# Substitutions in a minibinder against a Nitrospirota PilZ domain

The target is a PilZ domain-containing protein from Nitrospirota.

Target sequence: MRVPVVYSASIQSDTGTGEGVLLDLSPAGCRMRSNIALNAGTYLALRIAVAQEPTPVAVEVSVVRWCKDGNFGVEFLRYSQGDRERVTGLVLALPPTETPAHPAHATAMLSTVAS

Starting minibinder: DIEVRVTVFRFNGKIYFVFRLSKNFLVLLEYDPKKDRLTAWVNARDGEPDSDSLKLEFPFEKVEPQLLKEFEKARKKGKRGEFELRIPPLQ

The predicted pose of the binder on its target:
């Protein structure tokens, strides 16, 4: 589940550092733009400034999966301890990029655990 | 036996192995040369709670021989790599 965001991030790679802006977010990754060139296969550490929280979310290891038109798709491989839960909470609290067709069906989907 | 794709790379002074067990389940091994030990992190991904950043530490000498070979390539030459590892079915 991905949600649209506008969060600043610091970016650290083995070749340098930069700044970026996240444009969407999920617990597994993000889409972002940055002031440094990133290529698919580049590994990054990210520090994401999340609104109204003093401590940035730290992704200690991530990888650029694709780049297109100045956007970068990034997969998160390891969070700092506790930060994955912070992201999960943000995603659940924000409107999704995709809206259920019927509110009653959204509730029913959440209750479909048995299979 | 199943085949697991393993990616090996250097990052931030450490060596990593990423085992992709399924699209929603990966294991990351981190080798820190300063500690001379491996740490394993187990992560569930899609929409599930991070139930287990399970952290396991064990001596480097106890790793599978194919992993030792790939580690030495990454350590000596700083190269990224991918390979397939055959292991017994997990879970």
């Amino acid at each position: 589940m991905r949600v649209p965001v506008v969060y600043s991030a610091s970016i650290q790679s083995d070749t340098g550092t930069g700044e970026g802006v996240l444009l969407d977010l999920s617990p597994a990754g993000c889409r972002m733009r940055s002031n440094i060139a990133l290529n698919a296969g580049t590994y990054l550490a990210l520090r994401i400034a999340v609104a109204q929280e003093p401590t940035p979310v730290a992704v200690e290891v991530s990888v650029v999966r694709w780049c297109k038109d100045g956007n970068f798709g990034v997969e998160f491989l390891r969070y700092s301890q506790g930060d994955r839960e912070r992201v999960t909470g943000l995603v659940l609290a924000l409107p999704p990029t995709e809206t259920p067709a019927h509110p009653a069906h959204a509730t029913a989907m959440l209750s479909t655990v048995a299979s | 036996d199943i085949e697991v794709r393993v990616t090996v790379f250097r990052f931030n002074g450490k060596i990593y192995f990423v085992f992709r067990l399924s699209k929603n389940f990966l294991v990351l091994l981190e080798y820190d040369p300063k500690k001379d030990r491996l740490t394993a992190w187990v992560n569930a991904r899609d929409g599930e709670p991070d139930s287990d950043s399970l952290k396991l530490e064990f001596p480097f000498e106890k790793v599978e021989p194919q992993l030792l070979k790939e580690f030495e390539k990454a350590r000596k030459k700083g190269k990224r790599g991918e390979f397939e590892l055959r292991i017994p079915p997990l879970q």

All structures and outcomes here are computational predictions, and none has been confirmed by experiment.

## The sheet and loops facing target Y43, L77 and R78

The first candidate placed L28E and E30Y in the binder's third strand, and predicted binding was sharply reduced. In the starting design, the initial template, L28 lay against target L77 and R78, while E30 formed a salt bridge with R78. The candidate could not be docked reliably, so its contacts are unknown, but putting a carboxylate beside a leucine may have been costly.

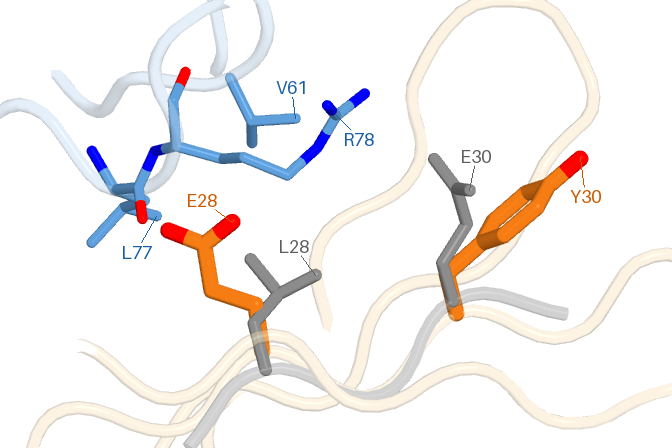
L28E and E30Y overlaid on the earlier pose near target V61, L77 and R78, with old side chains gray, new ones orange and target residues blue. Each close-up shows one of several predicted models, with close polar atoms joined by dashes; the text goes by what most predictions agree on, which may be fewer bonds.

With T7K in strand 1 and D50I in strand 5, the modelled interaction got much weaker. T7 had only grazed target Y43, and the lysine now sat near target R65, a like charge. Position 50 traded target R84 for contact with R78 and backbone hydrogen bonds to L77 and Y79. The binder shifted, pulling its F11 away from target D14 and V61.

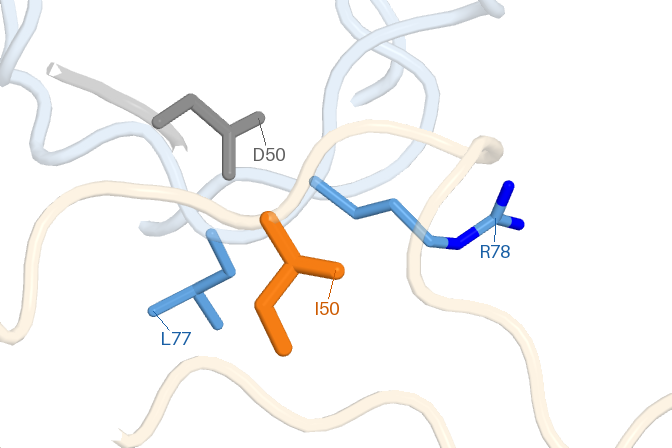
D50I beside target L77 and R78, with the old binder overlaid on the new pose.

E30Q in strand 3 and the loop substitution R80Q left predicted binding essentially unchanged, and the template was kept. Neither glutamine held a lasting contact. The salt bridge to target R78 disappeared, along with R80's hydrogen bond to the target G41 backbone and its contact with Y43. These interactions seemed dispensable, which casts more suspicion on L28E in the first candidate, although tyrosine at 30 might also have interfered.

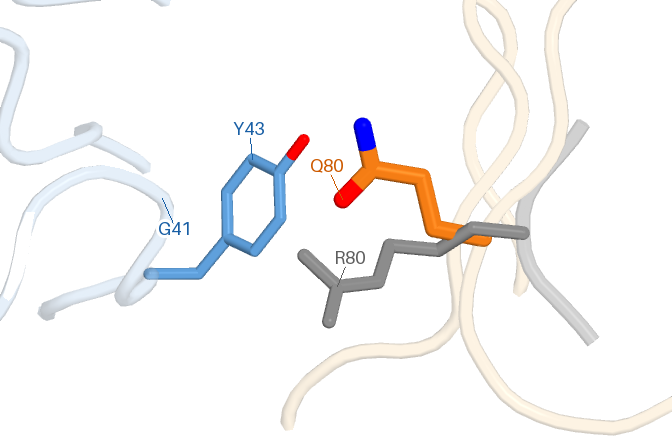
R80Q near target G41 and Y43, with the old binder overlaid on the new pose.

A44V and R45S, neighbours in the loop after strand 4, were predicted to be tolerated but brought no gain. Both original residues had hydrogen-bonded through the backbone to target R84, and R45 had a salt bridge with target E75. In the shifted pose, valine made no persistent contact and serine merely brushed R84. The contacts do not explain why these losses cost so little.

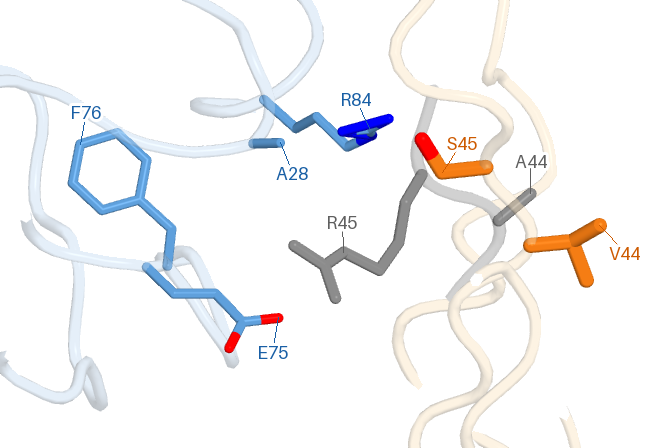
A44V and R45S with target A28, E75, F76 and R84.

F9W in strand 1 together with L26F in strand 3 was predicted to be severely damaging. F9 had rested on target Y43 and V61, and L26 had just reached target L77. No trustworthy complex emerged. Both replacements are bulkier, so crowding is plausible, though it cannot be assigned to either one.

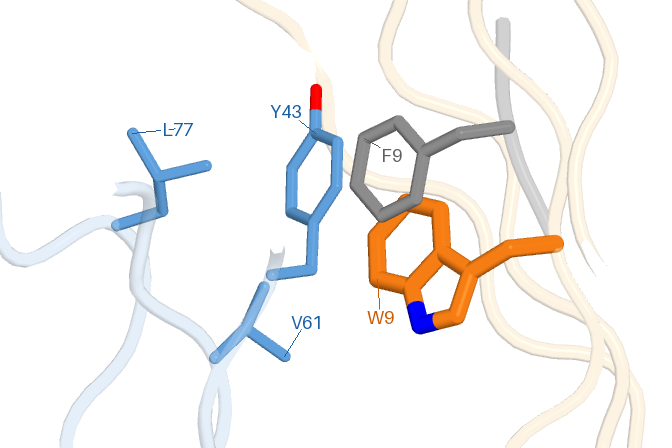
F9W with target Y43, V61 and L77.

W41Y in strand 4 and D46S in the following loop improved predicted binding, and this candidate became the template. Tyrosine kept the tryptophan's contact with target R78, as suits an aromatic ring beside an arginine. D46 had skimmed target R84, while serine also lightly touched S80, Q81 and G82. Binder L26 settled against target L77 and binder V27 against A106 and M109, though binder D50 left R84. The added hydrophobic contact may explain the gain, but neither substitution was tested alone.

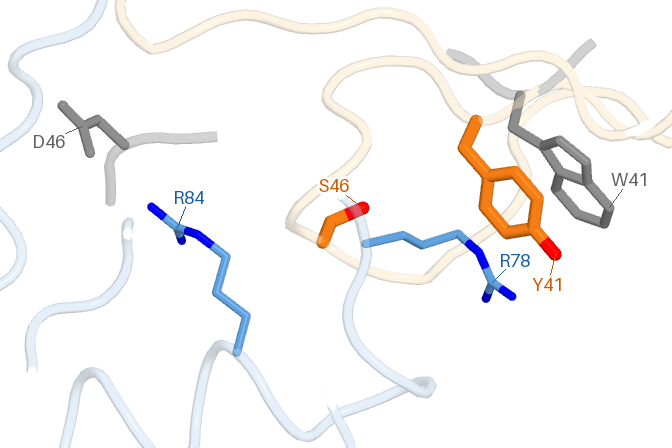
W41Y and D46S near target R78 and R84, with the old binder overlaid on the new pose.

## Strand 1, the second helix and the loops near target E75

Predicted binding fell steeply with F11L in strand 1 and S53G in strand 5. Binder F11 had spanned target S13, D14, Y43, L44, A45 and V61, whereas leucine lost D14, Y43 and V61. The binder moved, breaking its N12 backbone hydrogen bond to target D14 and its R20 salt bridge to target E75. Position 53 had no regular contact before or after, making the lost ring the likelier cause.

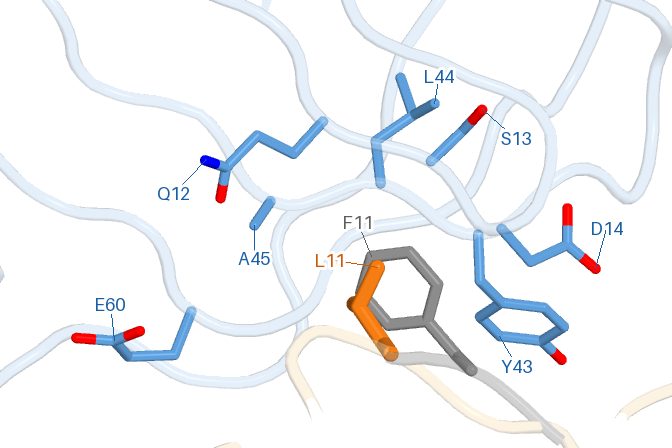
F11L among target S13, D14, Y43, L44 and A45.

The modelled interaction got weaker when R75L and K77P were introduced into the binder's second helix. Neither position engaged the target in either form, yet binder V27, A40 and L90 lost contacts with target A106, L110 and A108, respectively. Proline lacks the amide hydrogen that a helix uses, so a disturbed fold may have carried the effect to the interface.

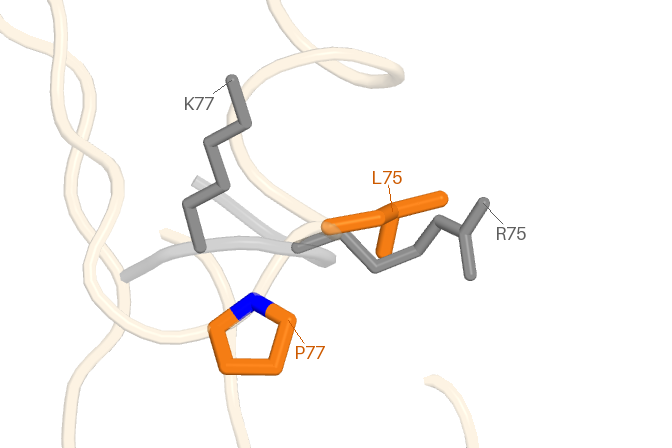
R75L and K77P, with no target residue close enough to be drawn.

R45K in the loop and D52A in strand 5 greatly reduced predicted binding. In this template, R45 touched target A28 and Y79, paired with E75 and hydrogen-bonded to the F76 backbone. Lysine retained only A28 and the salt bridge. Position 52, previously uninvolved, met target P100 as the pose changed, and binder L26 left target L77. Arginine's branched hydrogen-bonding group may have mattered here, but serine was tolerated in the starting design, and D52A could share the responsibility.

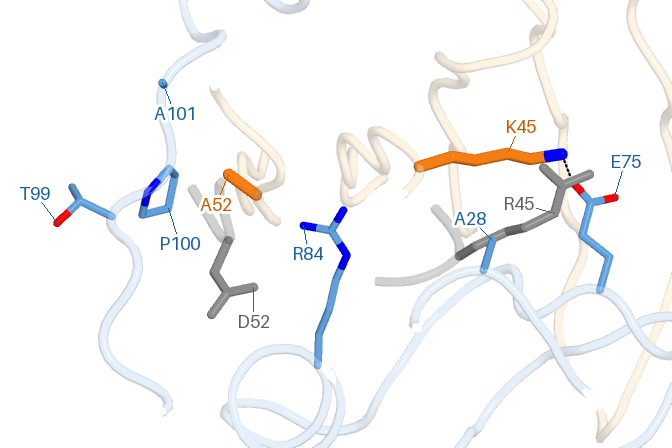
R45K and D52A near target A28, E75, R84 and P100, with the old binder overlaid on the new pose.

The loop substitution K23E, combined with S53G, was predicted to be advantageous, and both were carried into a new template. K23 had made no stable contact, the glutamate only grazed target E75, and G53 stayed clear of the target. The notable changes lay elsewhere. Binder R45 gained backbone-to-backbone hydrogen bonds with target L77 and Y79, and binder E48 hydrogen-bonded to target Q81, while binder V27 and F19 gave up some contacts with the target's C-terminal region. A better-seated loop may have outweighed those losses, though the contacts do not reveal how either substitution produced it.

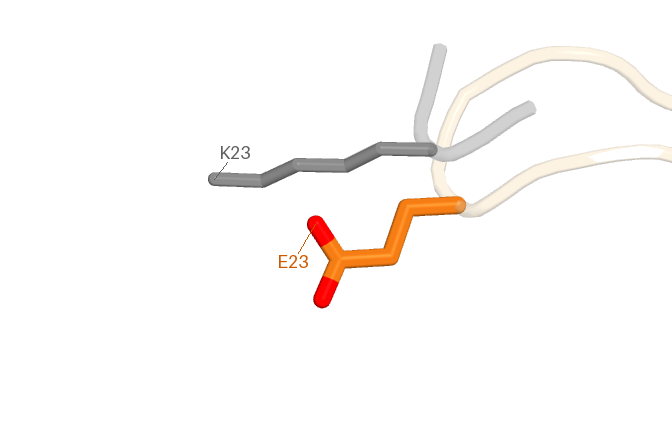
K23E, with no target residue near enough to be shown.

## The aromatic contacts and the loop along target F76 to Q81

R10K and F11L, side by side in strand 1, made the modelled interaction far weaker. Position 10 only brushed target D14 with either side chain. Leucine at 11 again lost target D14, Y43 and V61, and the displaced binder forfeited both N12's hydrogen bond to target D14 and R45's to target F76. The repeated pattern suggested that the ring helped position the whole binder.

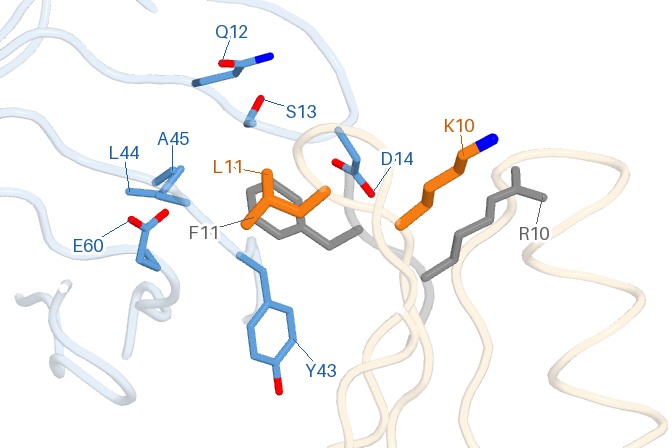
R10K and F11L beside target S13, D14, Y43, L44 and A45.

Pairing R10K with L26V in strand 3 also caused a large drop in predicted binding. Lysine kept the same faint contact with target D14, but the shorter valine no longer reached target L77. The pose shifted, and the hydrogen bonds from binder R45 to target Y79 and binder E48 to target Q81 were lost. Leucine's reach probably mattered, although R10K was present in two damaging candidates and cannot be cleared.

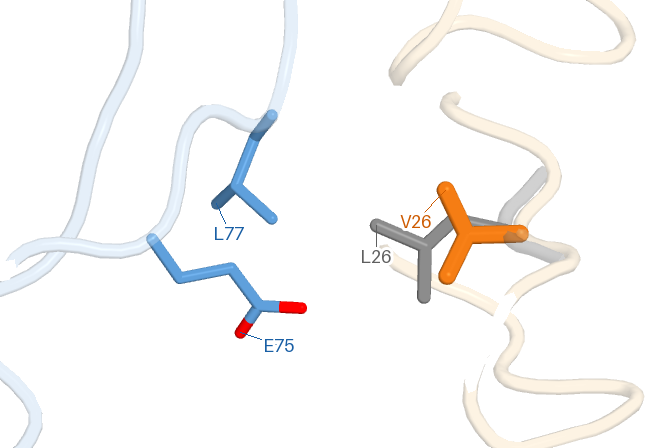
L26V near target E75 and L77.

Predicted binding was reduced by F58E in the first helix with R80P in a loop. F58 had covered target V113, a nonpolar surface ill suited to glutamate, and that contact vanished. Proline still touched target Y43 but lacked R80's hydrogen bond to it, and removed a positive charge near target R65. The binder shifted, and its R45 lost the backbone bonds to target L77 and Y79. Since R80Q had been tolerated earlier, the lost phenylalanine or proline's rigidity seemed likelier causes than the missing arginine.

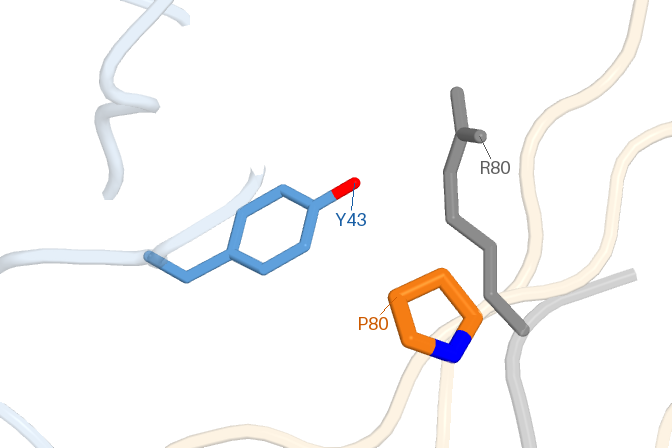
R80P beside target Y43, with the old binder overlaid on the new pose.

The combination of R45A and F58L was predicted to be highly damaging. Arginine's salt bridge to target E75 and its hydrogen bonds to F76, L77 and Y79 gave way to glancing contacts in an altered pose. Leucine at 58, although hydrophobic, failed to hold target V113. Given the earlier tolerance of serine, R45 may have become important only as its loop gained contacts, but F58L could also account for the loss.

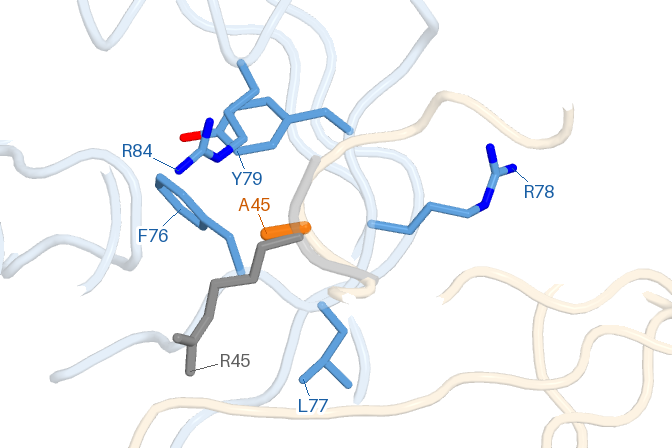
R45A near target F76, L77, Y79 and R84, with the old binder overlaid on the new pose.

With F11L and the strand 2 substitution F19L, the modelled interaction again got much weaker. L11 retained only target S13, L44 and A45, and L19 lost the ring's contact with target M109. As the binder moved, its F9 left target V61 and its N12 lost the bond to target D14. F11L had now given the same contact losses with three different partners, strongly implicating it.

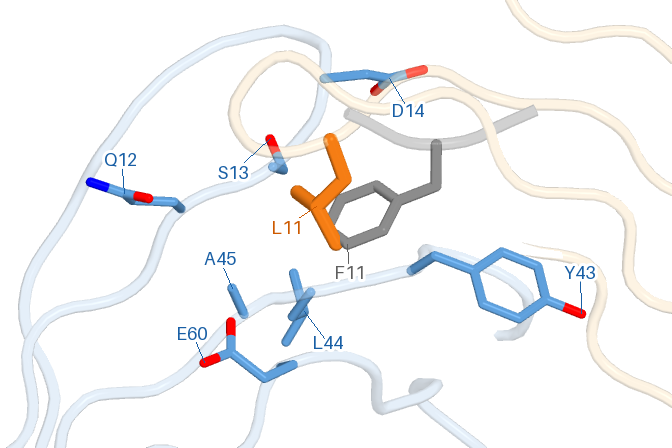
F11L with target S13, D14, Y43, L44 and A45.

I2H in strand 1 and G47V in the loop lowered predicted binding drastically. I2 had leaned against target H105, and G47 had lain close to target R78, Y79 and Q81. The candidate's placement was too uncertain to interpret. Valine might have crowded the loop or restricted its backbone, while the more polar histidine might have spoiled the H105 contact.

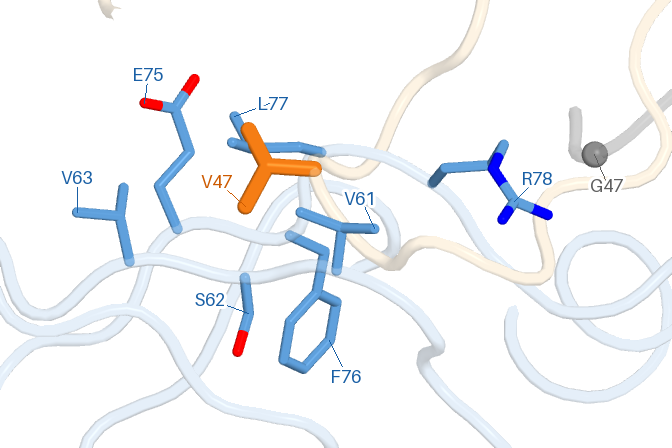
G47V overlaid on the earlier pose near target F76, L77 and R78.

## The interface as a whole

The best design carried K23E, W41Y, D46S and S53G. Its interface was confidently modelled, and its predicted binding was greatly improved over the start.

Final minibinder: DIEVRVTVFRFNGKIYFVFRLSENFLVLLEYDPKKDRLTAYVNARSGEPDSDGLKLEFPFEKVEPQLLKEFEKARKKGKRGEFELRIPPLQ

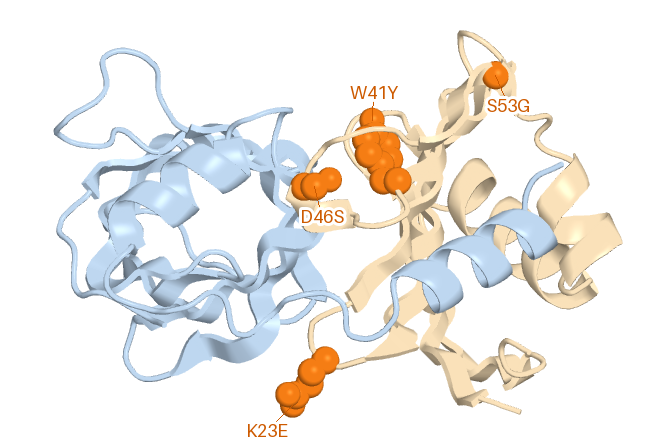
The final complex, with the target pale blue, the binder pale orange and side chains that differ from the start as orange spheres.

The predictions most clearly favor phenylalanine at binder position 11, covering the target patch around Y43, L44, A45 and V61, with binder F9 alongside and N12 bonded to target D14. Against target L77 and R78, they favor leucines at binder 26 and 28 and tyrosine at 41. In the adjoining binder loop, they favor R45 linking target E75 to the backbone of F76, L77 and Y79, followed by small residues at 46 and 47 and by E48 reaching target Q81. The target's C-terminal region appears to suit hydrophobic partners, with binder I2 at H105, F19 at M109 and F58 at V113.

Because substitutions came in pairs, these preferences remain inferences. The charges at binder 30 and 80 looked optional in the starting design. The predictions argue against shrinking the interface phenylalanines, resizing F9 or L26, putting charge on hydrophobic contacts, adding a positive residue near target R65, or placing proline in the binder's second helix.